# Mutating an antibody Fv against MAPK organizer 1

The starting design was an antibody Fv modeled against MAPK organizer 1 (mitogen-activated protein kinase organizer 1) from Ecdysozoa, possibly a single domain of that protein.

Target sequence: MQQLAATINCKQSAIRAVRFNVDGGYCMTCGSDKTVKLWNPHRGDSGLLLKTYAGHGYEVLDARSSHDNAQIASSGSDKQVLLWDVGSGRIVRKFRGHAGIRSMTESHHFH

Starting Fv: VH: QVQLQQSGAELVRPGTSVKVSCKASGYFFLLSIREWIKQRPGQGLEWIGVIILLSGYTNYNEKFRVKATLTADKSSSTAYMQLSSLTSDDSAVYFCARNDAKYWGQGTLVTVSA VL: DIVMTQAAPSVPVTPGESVSISCRSSKSAITSSGDQQLFWFLQRPGQSPQVLIYRNHRRKSGVPDRFSGSGSGTAFTLRISRVEAEDVGVYYCMQGLKNPVTFGSGTRLEIK

The two are predicted to dock like this:
């Protein structure tokens, strides 16, 4: 393991997942506050919040970025999966159930 | 190859405003922040402030809080800095930078002349 | 504000020899996790600044290993061994820990 590079105070209550993008330059946090937060973990004392993605009705269990960093896929505890456009912050697509989760993971679109 | 392209040199009169642009190519660079730095002729570097393109959040050096206004256009990955109520003290080269100042634009010369 | 001080405004050097450039910060430039938010830039005549060293000891890709950063906390040194003519310019230190981001006043490297 590399030495500790940064600490993020995400203030999201219970955290369910932390994921880095494909090049490790940015990371996402998600959990019981029902949001996904996108960070630059390298700026400042405790990271720099870039954007918050709110739209899940229940806590967020996981979030993954696309390889081009243009999209985020996030899954809620209600089995809803949301696909976000990173730039606009809008939900582009919604999926429900296990089929939605499996379809996104198997598409090679996400890492 | 990453490049920040800034708008061209400006010759303006005192009391007017000027707007400088800083564009990066590609959607990928939307995740970066944009910082602005002033350099008067023969002098050092002063940080003006930062804008986060994704959220529009800004943070300014208090020295420039009234002088400078930072905005962004996310669709074009372009950051803007407007300087208002120009005086001769505002004559300088203005740089934009990103990724913890690892990448710098070419600079924009602003000359304020009566 | 964290004040960055470069006491020497210029340093003459003979090509092939080594030089050190000093920078001091008025407050610690270390994050709570121990990361040193100290950067070194070179500005050649007529050009934009370019980063040489980030996080005090990491060289940006393409920067020769004859450039190195050292020090900690409030006192930092950029060392340039085997100085070449292309190293001429003004060297700035910068802290990125707290806004406003602040730069040292610069140290000009001159070939004598």
């Amino acid at each position: 393991m590399q030495q500790l590079a940064a600490t993020i105070n995400c203030k999201q209550s219970a955290i369910r997942a932390v994921r880095f993008n494909v090049d490790g330059g940015y990371c996402m946090t998600c959990g019981s506050d029902k949001t996904v937060k996108l960070w630059n973990p390298h700026r400042g004392d405790s990271g720099l919040l870039l954007k918050t993605y709110a739209g899940h009705g229940y806590e967020v269990l996981d979030a993954r970025s696309s390889h081009d960093n243009a999209q985020i896929a996030s899954s809620g505890s209600d089995k809803q999966v949301l696909l976000w456009d990173v730039g606009s912050g809008r939900i582009v697509r919604k999926f429900r159930g296990h089929a939605g989760i499996r379809s996104m993971t198997e598409s090679h679109h996400f890492h | 190859q990453v490049q920040l392209q800034q708008s061209g040199a400006e010759l303006v009169r005192p009391g007017t405003s000027v707007k400088v642009s800083c564009k990066a190519s590609g959607y990928f660079f939307l995740l970066s922040i944009r910082e602005w730095i002033k350099q008067r002729p023969g002098q050092g570097l002063e940080w003006i402030g930062v804008i986060i393109l994704l959220s529009g959040y800004t943070n300014y050096n208090e020295k420039f809080r009234v002088k400078a206004t930072l905005t962004a256009d996310k669709s074009s990955s372009t950051a803007y800095m407007q300087l208002s109520s120009l005086t001769s003290d505002d004559s300088a080269v203005y740089f934009c930078a990103r990724n913890d100042a690892k990448y710098w634009g070419q600079g924009t010369l602003v000359t304020v002349s009566a | 504000d964290i004040v960055m001080t470069q006491a020497a405004p210029s340093v003459p050097v003979t090509p092939g020899e080594s030089v050190s450039i000093s920078c001091r910060s008025s407050k610690s430039a270390i994050t709570s996790s121990g990361d040193q938010q100290l950067f070194w830039f070179l500005q050649r005549p007529g050009q934009s600044p370019q980063v040489l060293i980030y996080r005090n000891h990491r060289r940006k890709s393409g920067v020769p290993d004859r450039f190195s950063g050292s020090g900690s906390g409030t006192a930092f040194t950029l060392r340039i061994s085997r100085v070449e003519a292309e190293d001429v310019g003004v060297y700035y230190c910068m802290q990125g820990l707290k806004n406003p981001v602040t730069f040292g006043s610069g140290t000009r490297l001159e070939i004598k």

Numbering is sequential along each chain, and residues not labeled heavy or light belong to the target.

The heavy chain covered a largely hydrophobic surface: heavy Ile33, Ile52 and Leu54 together contacted target Leu48, Leu50 and Val86, while heavy Leu31 lay against Tyr26. The light chain mainly met the polar loop from His42 to Asp45, whose Arg43 also formed a salt bridge with heavy Glu35.

All structures and effects on binding were computed, and none was tested experimentally. Each mutant was compared with the parent, the best design up to that point.

## 1. Heavy Y27T + I52Y and light R55E

This mutant was predicted to be severely damaging. In the parent, heavy Tyr27 touched Ala70, heavy Ile52 rested on Leu48 and Leu50, and light Arg55 hydrogen-bonded to the His42 backbone. The mutant could not be placed reliably. Crowding by the new tyrosine or the charge reversal might have contributed.

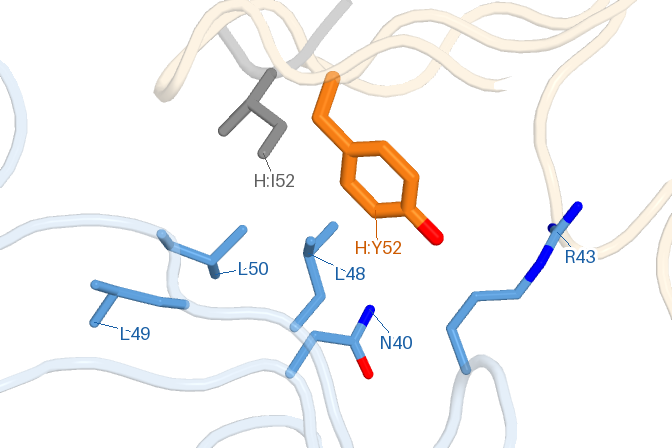
Heavy I52Y near target Arg43, Leu48 and Leu50, with the old side chain gray, the new one orange and target residues blue. In every panel, a dashed line is a polar contact in that particular model; the discussion ignores those that don't recur across predictions.

## 2. Heavy L54K and light R55K + L97T

The predicted effect was strongly negative. Heavy Leu54 had nestled among Leu50, Lys51, Val86 and Gly87, light Arg55 against His42, and light Leu97 against Asp45. No dependable complex emerged. A lysine would plausibly suit a greasy site beside Lys51 poorly, although its effect was not isolated.

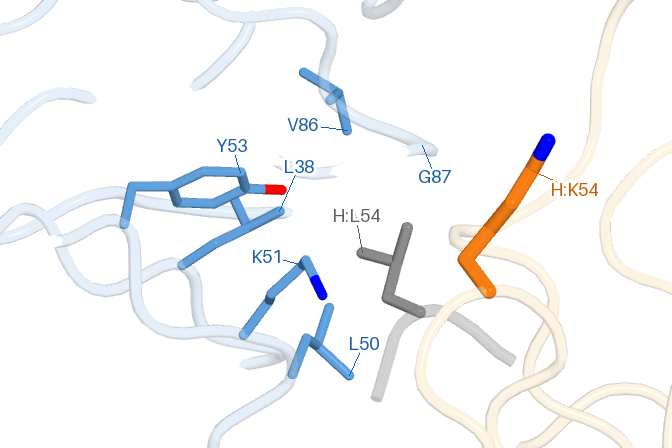
Heavy L54K, overlaid on the parent's pose, near target Leu50, Lys51 and Val86.

## 3. Heavy L54Y and light V101I

The pair was far inferior by the score, and its binding mode was uncertain. Light Val101 had only grazed Arg43, making the loss of well-packed heavy Leu54 the likelier cause. Both lysine and tyrosine may have lacked the compact, nonpolar shape that fitted there.

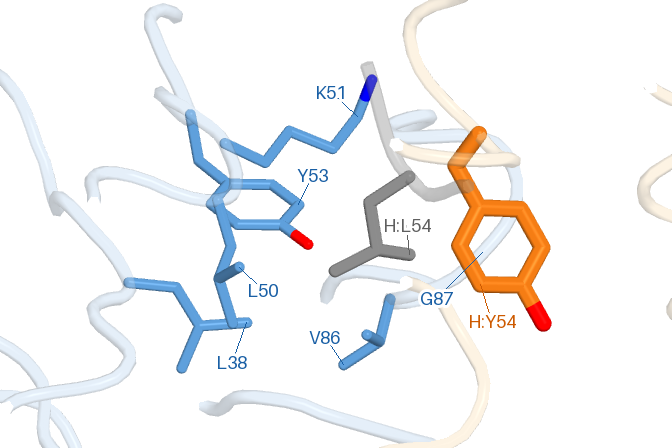
Heavy L54Y, superimposed on the parent's pose, near target Leu50, Lys51 and Val86.

## 4. Heavy L30Y + S32P

These mutations were predicted to be very damaging, and left no trustworthy pose. Heavy Leu30 and Ser32 had merely brushed Gly87 and Tyr26, respectively, so lost contacts explained little. Proline restricts the backbone and may have distorted CDR-H1.

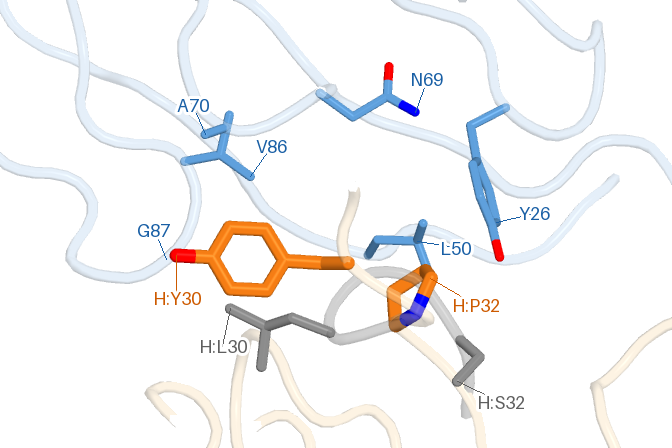
Heavy L30Y + S32P near target Tyr26, Val86 and Gly87.

## 5. Light G96D + N99D

Here the predicted effect was positive, and the mutant became the parent. Light Asn99 had hydrogen-bonded to Arg43, whereas the similarly sized aspartate formed a salt bridge. Light Asp96 lay against Arg43, which glycine had scarcely reached, and made a main-chain hydrogen bond with Gly44. Light Gln37 and Leu97 also gained hydrogen bonds to this loop. Charge complementarity and closer backbone pairing probably both helped.

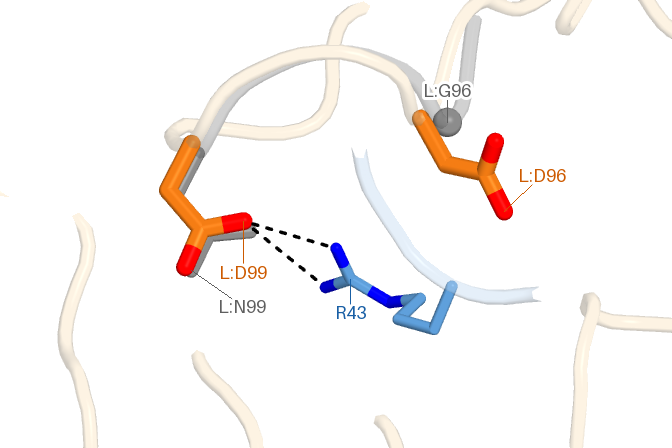
Light G96D + N99D beside target Arg43.

## 6. Light L97V + D99S

By the score, this mutant was greatly inferior. Light Leu97 had contacted Asp45 and paired with its backbone, while light Asp99 had bridged to Arg43. With both side chains shortened, no reliable pose was found. Serine cannot form a salt bridge, and branched valine may have disturbed the backbone pairing.

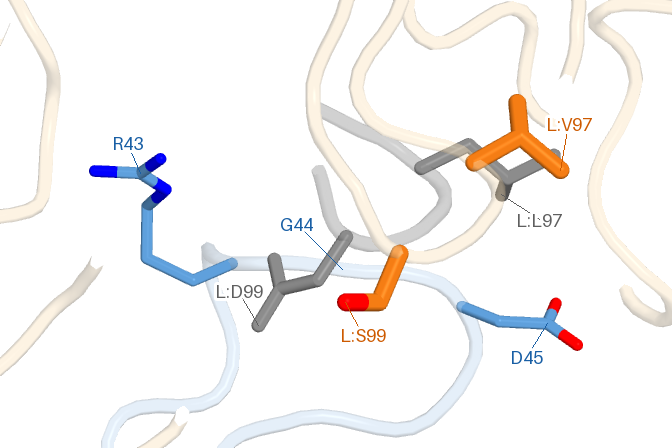
Light L97V + D99S near target Arg43, Gly44 and Asp45.

## 7. Heavy L31Q + I52N

The two substitutions had a large negative predicted effect. Heavy Leu31 had leaned on Tyr26 and Asn69, and heavy Ile52 on Leu48 and Leu50. The mutant's placement was unresolved, perhaps because polar amides are costly to bury against hydrophobic side chains.

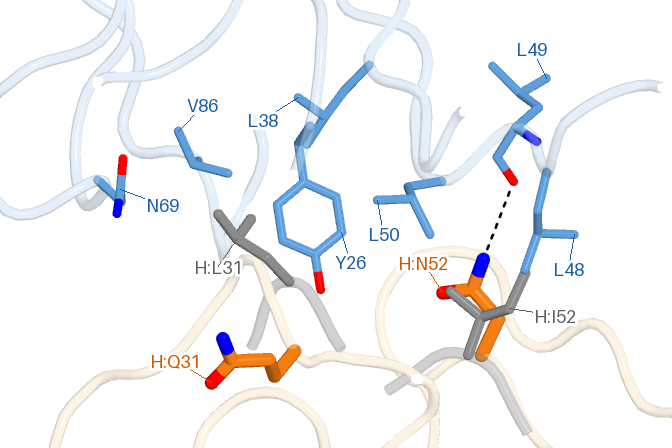
Heavy L31Q + I52N near target Tyr26, Leu48, Leu50 and Asn69.

## 8. Heavy Y27E and light S32E

This combination was predicted to be tolerated, with no clear gain, so the parent was kept. Heavy Tyr27 had no persistent contact in this parent, and neither did its replacement. Light Ser32 had hydrogen-bonded to Asp45 through its backbone, whereas glutamate only skimmed Thr7, Asp45 and Ser46. That bond was apparently dispensable here.

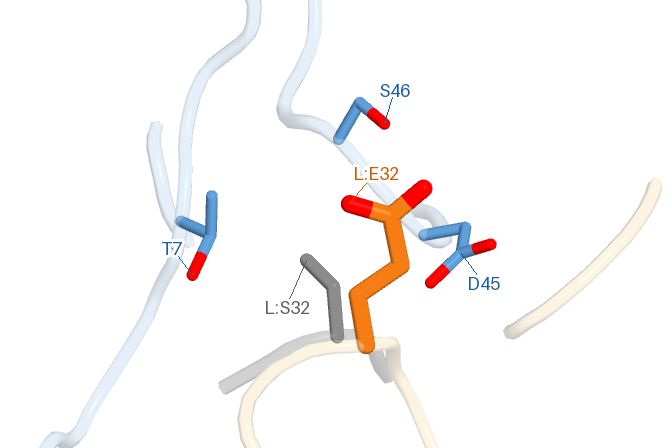
Light S32E near target Thr7, Asp45 and Ser46.

## 9. Heavy F28M + L31S + D100A

The triple mutant was inferior by the score. Heavy Met28 barely reached Asn69, against which phenylalanine had rested. Heavy Ser31 still touched Tyr26 but lost leucine's Asn69 contact and backbone hydrogen bond to Tyr26. Heavy position 100 remained marginal, so thinner CDR-H1 packing seemed the likelier explanation.

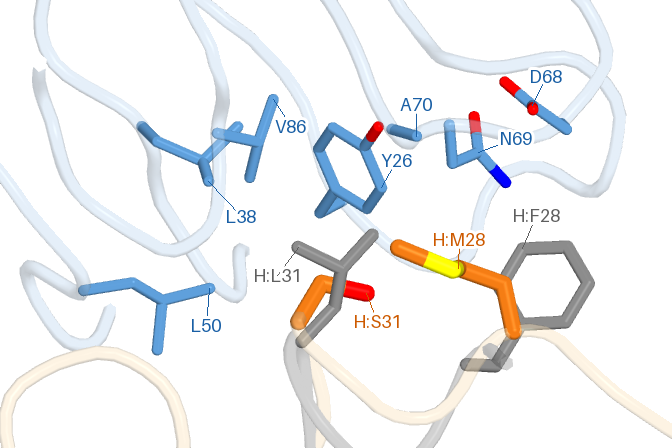
Heavy L31S + F28M near target Tyr26 and Asn69.

## 10. Heavy D100N and light D35E + D96Y

These mutations were predicted to be advantageous, and all three were carried forward in a new parent. Heavy Asp100 had only grazed His42 and Arg43, but the neutral asparagine hydrogen-bonded to Asn40. Light Glu35, one methylene longer than aspartate, settled against Ala5. Light Tyr96 kept the Arg43 packing and Gly44 backbone bond, and added a hydrogen bond to Arg43. Aromatic rings generally pair well with arginine, but the credit could not be divided. Elsewhere, heavy Leu30 gained contact with Val86 and heavy Phe28 left Asn69.

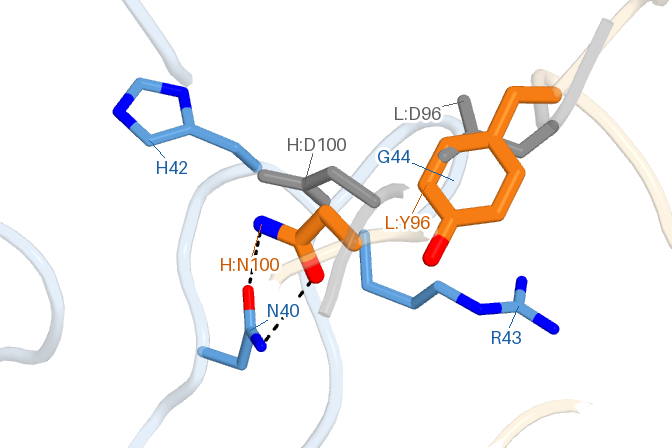
Light D96Y and heavy D100N near target Asn40, His42, Arg43 and Gly44.

## 11. Light I30L + T31S

The predicted effect was about neutral, and the parent stayed. Light Leu30 brushed Asp45 where isoleucine had made no steady contact, and light Ser31 touched Asp45 as threonine had. Light Ser32 gained contacts with Thr7 and Asp45, while light Arg55 lost its hydrogen bond to His42, changes that may have canceled out.

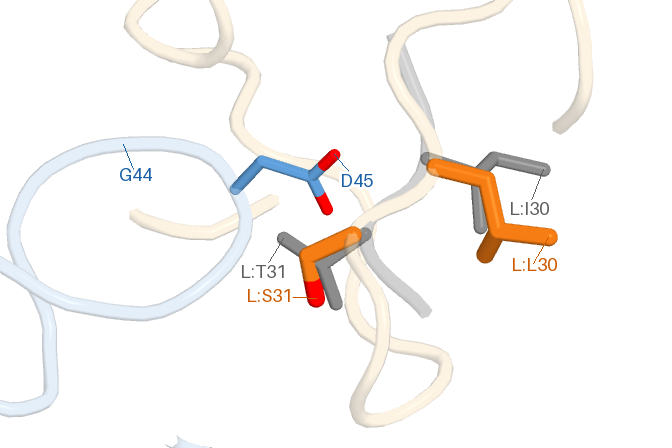
Light T31S + I30L near target Gly44 and Asp45.

## 12. Heavy I33L + N100S and light R55K

Though conservative, this set was predicted to be highly damaging. Heavy Leu33 retained isoleucine's contacts with Arg43 and Leu48, but the shorter heavy Ser100 lost the hydrogen bond to Asn40. Light Lys55 hydrogen-bonded to His42 and the Ala5 backbone without reproducing arginine's packing on His42. Heavy Leu30 also left Val86. These losses did not obviously account for so large a drop.

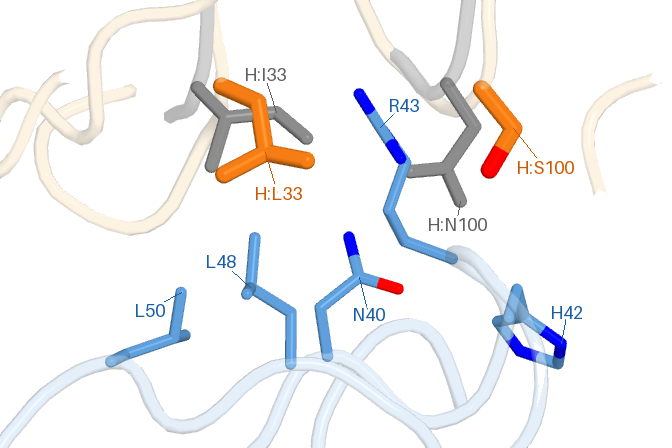
Heavy I33L + N100S near target Asn40, Arg43 and Leu48.

## 13. Heavy F29W and light S33V

The score placed this mutant below its parent. Heavy Phe29 had rested on Tyr26, whereas the bulkier tryptophan found no stable contact. Light Val33 kept the contacts with Leu4 and Ala6 and added Thr7, but lost serine's hydrogen bond to the Ala5 backbone, presumably for want of a hydroxyl. Either loss could have mattered.

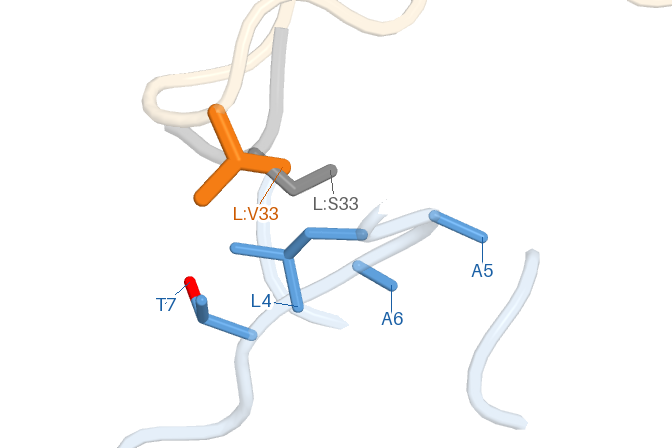
Light S33V beside target Leu4, Ala5, Ala6 and Thr7.

## 14. Heavy F29V and light T31K + Y96T

The predicted effect was negative. Heavy Val29 lost the Tyr26 contact, as tryptophan had, suggesting that phenylalanine's size suited the site. Light Thr96 kept the Gly44 backbone bond but gave up tyrosine's interactions with Arg43. Light Lys31 stayed against Asp45 and added a hydrogen bond to the Pro41 backbone, apparently too little to compensate.

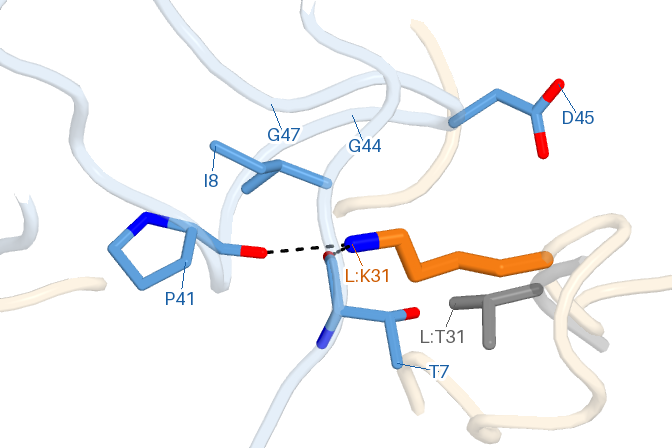
Light T31K near target Pro41, Gly44 and Asp45.

## 15. Light Q36I + Q37L + Y96D

This mutant proved far inferior by the score. Light Gln37 had hydrogen-bonded to the backbones of His42 and Gly44, whereas leucine, lacking an amide, simply lay against Gly44. Light Asp96 stayed on Arg43 without tyrosine's hydrogen bond. Light position 36 made no lasting contact before or after. Heavy Leu30 and Leu54 also lost contacts with Val86 and Gly87, respectively, hinting at a wider shift.

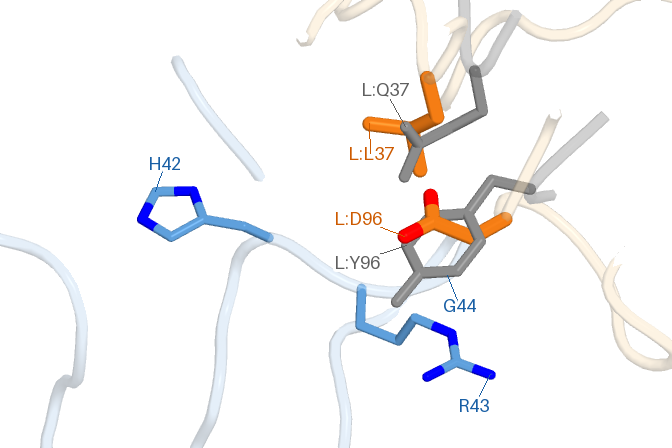
Light Y96D + Q37L near target His42, Arg43 and Gly44.

## 16. Heavy R34F and light Q37L + Y96D

The combination was predicted to be damaging, though less so than mutant 15. Light Leu37 again forfeited both of glutamine's hydrogen bonds, and neither residue at heavy position 34 held a steady target contact. This time light Asp96 formed a salt bridge with Arg43, heavy Phe28 met Asp68 and Asn69, and heavy Asn99 hydrogen-bonded to Tyr26. These gains may have softened the loss.

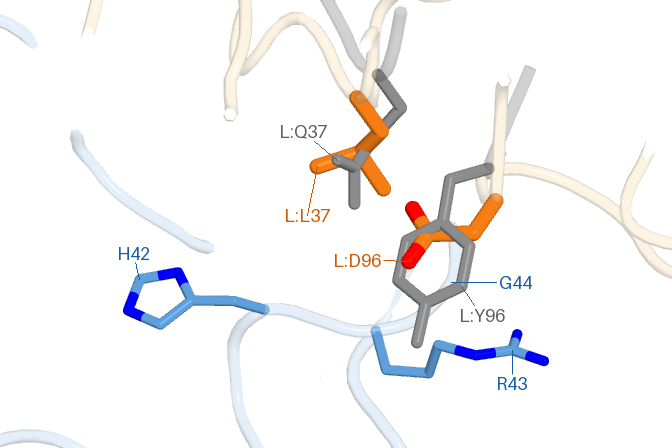
Light Y96D + Q37L beside target His42, Arg43 and Gly44.

## What the predictions favored

Mutant 10 was the best design overall and far superior to the start by the score, with a moderately confident predicted interface. It carried heavy D100N and light D35E + G96Y + N99D.

Final Fv: VH: QVQLQQSGAELVRPGTSVKVSCKASGYFFLLSIREWIKQRPGQGLEWIGVIILLSGYTNYNEKFRVKATLTADKSSSTAYMQLSSLTSDDSAVYFCARNNAKYWGQGTLVTVSA VL: DIVMTQAAPSVPVTPGESVSISCRSSKSAITSSGEQQLFWFLQRPGQSPQVLIYRNHRRKSGVPDRFSGSGSGTAFTLRISRVEAEDVGVYYCMQYLKDPVTFGSGTRLEIK

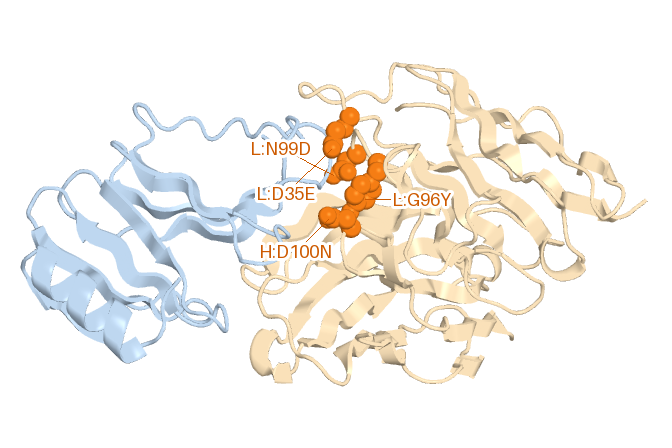
The final complex, with the target pale blue, the Fv pale orange and side chains that differ from the start as orange spheres.

Because every mutant combined mutations, preferences at single positions remained inferences. On the hydrophobic surface around target Leu48, Leu50 and Val86, the predictions favored aliphatic side chains at heavy positions 30, 33, 52 and 54. Against Tyr26, they favored heavy Phe29 and Leu31.

The polar loop called for matched partners. Arg43 was served by two acids, heavy Glu35 and light Asp99, and by the aromatic light Tyr96. The amide of light Gln37 bonded to the His42 and Gly44 backbones, while light Arg55 lay against His42 and light Leu97 and Lys98 engaged Asp45. Nearby, heavy Asn100 supplied an amide for Asn40, and light Ser33 and Glu35 met Ala5.

Changes at heavy position 27 and light positions 30 to 32 could be tolerated but brought no clear gain. The predictions argued against polar or bulky replacements on the hydrophobic surface, proline at heavy position 32, lysine or glutamate in place of light Arg55, and removal of the charged and hydrogen-bonding groups that held the loop around Arg43.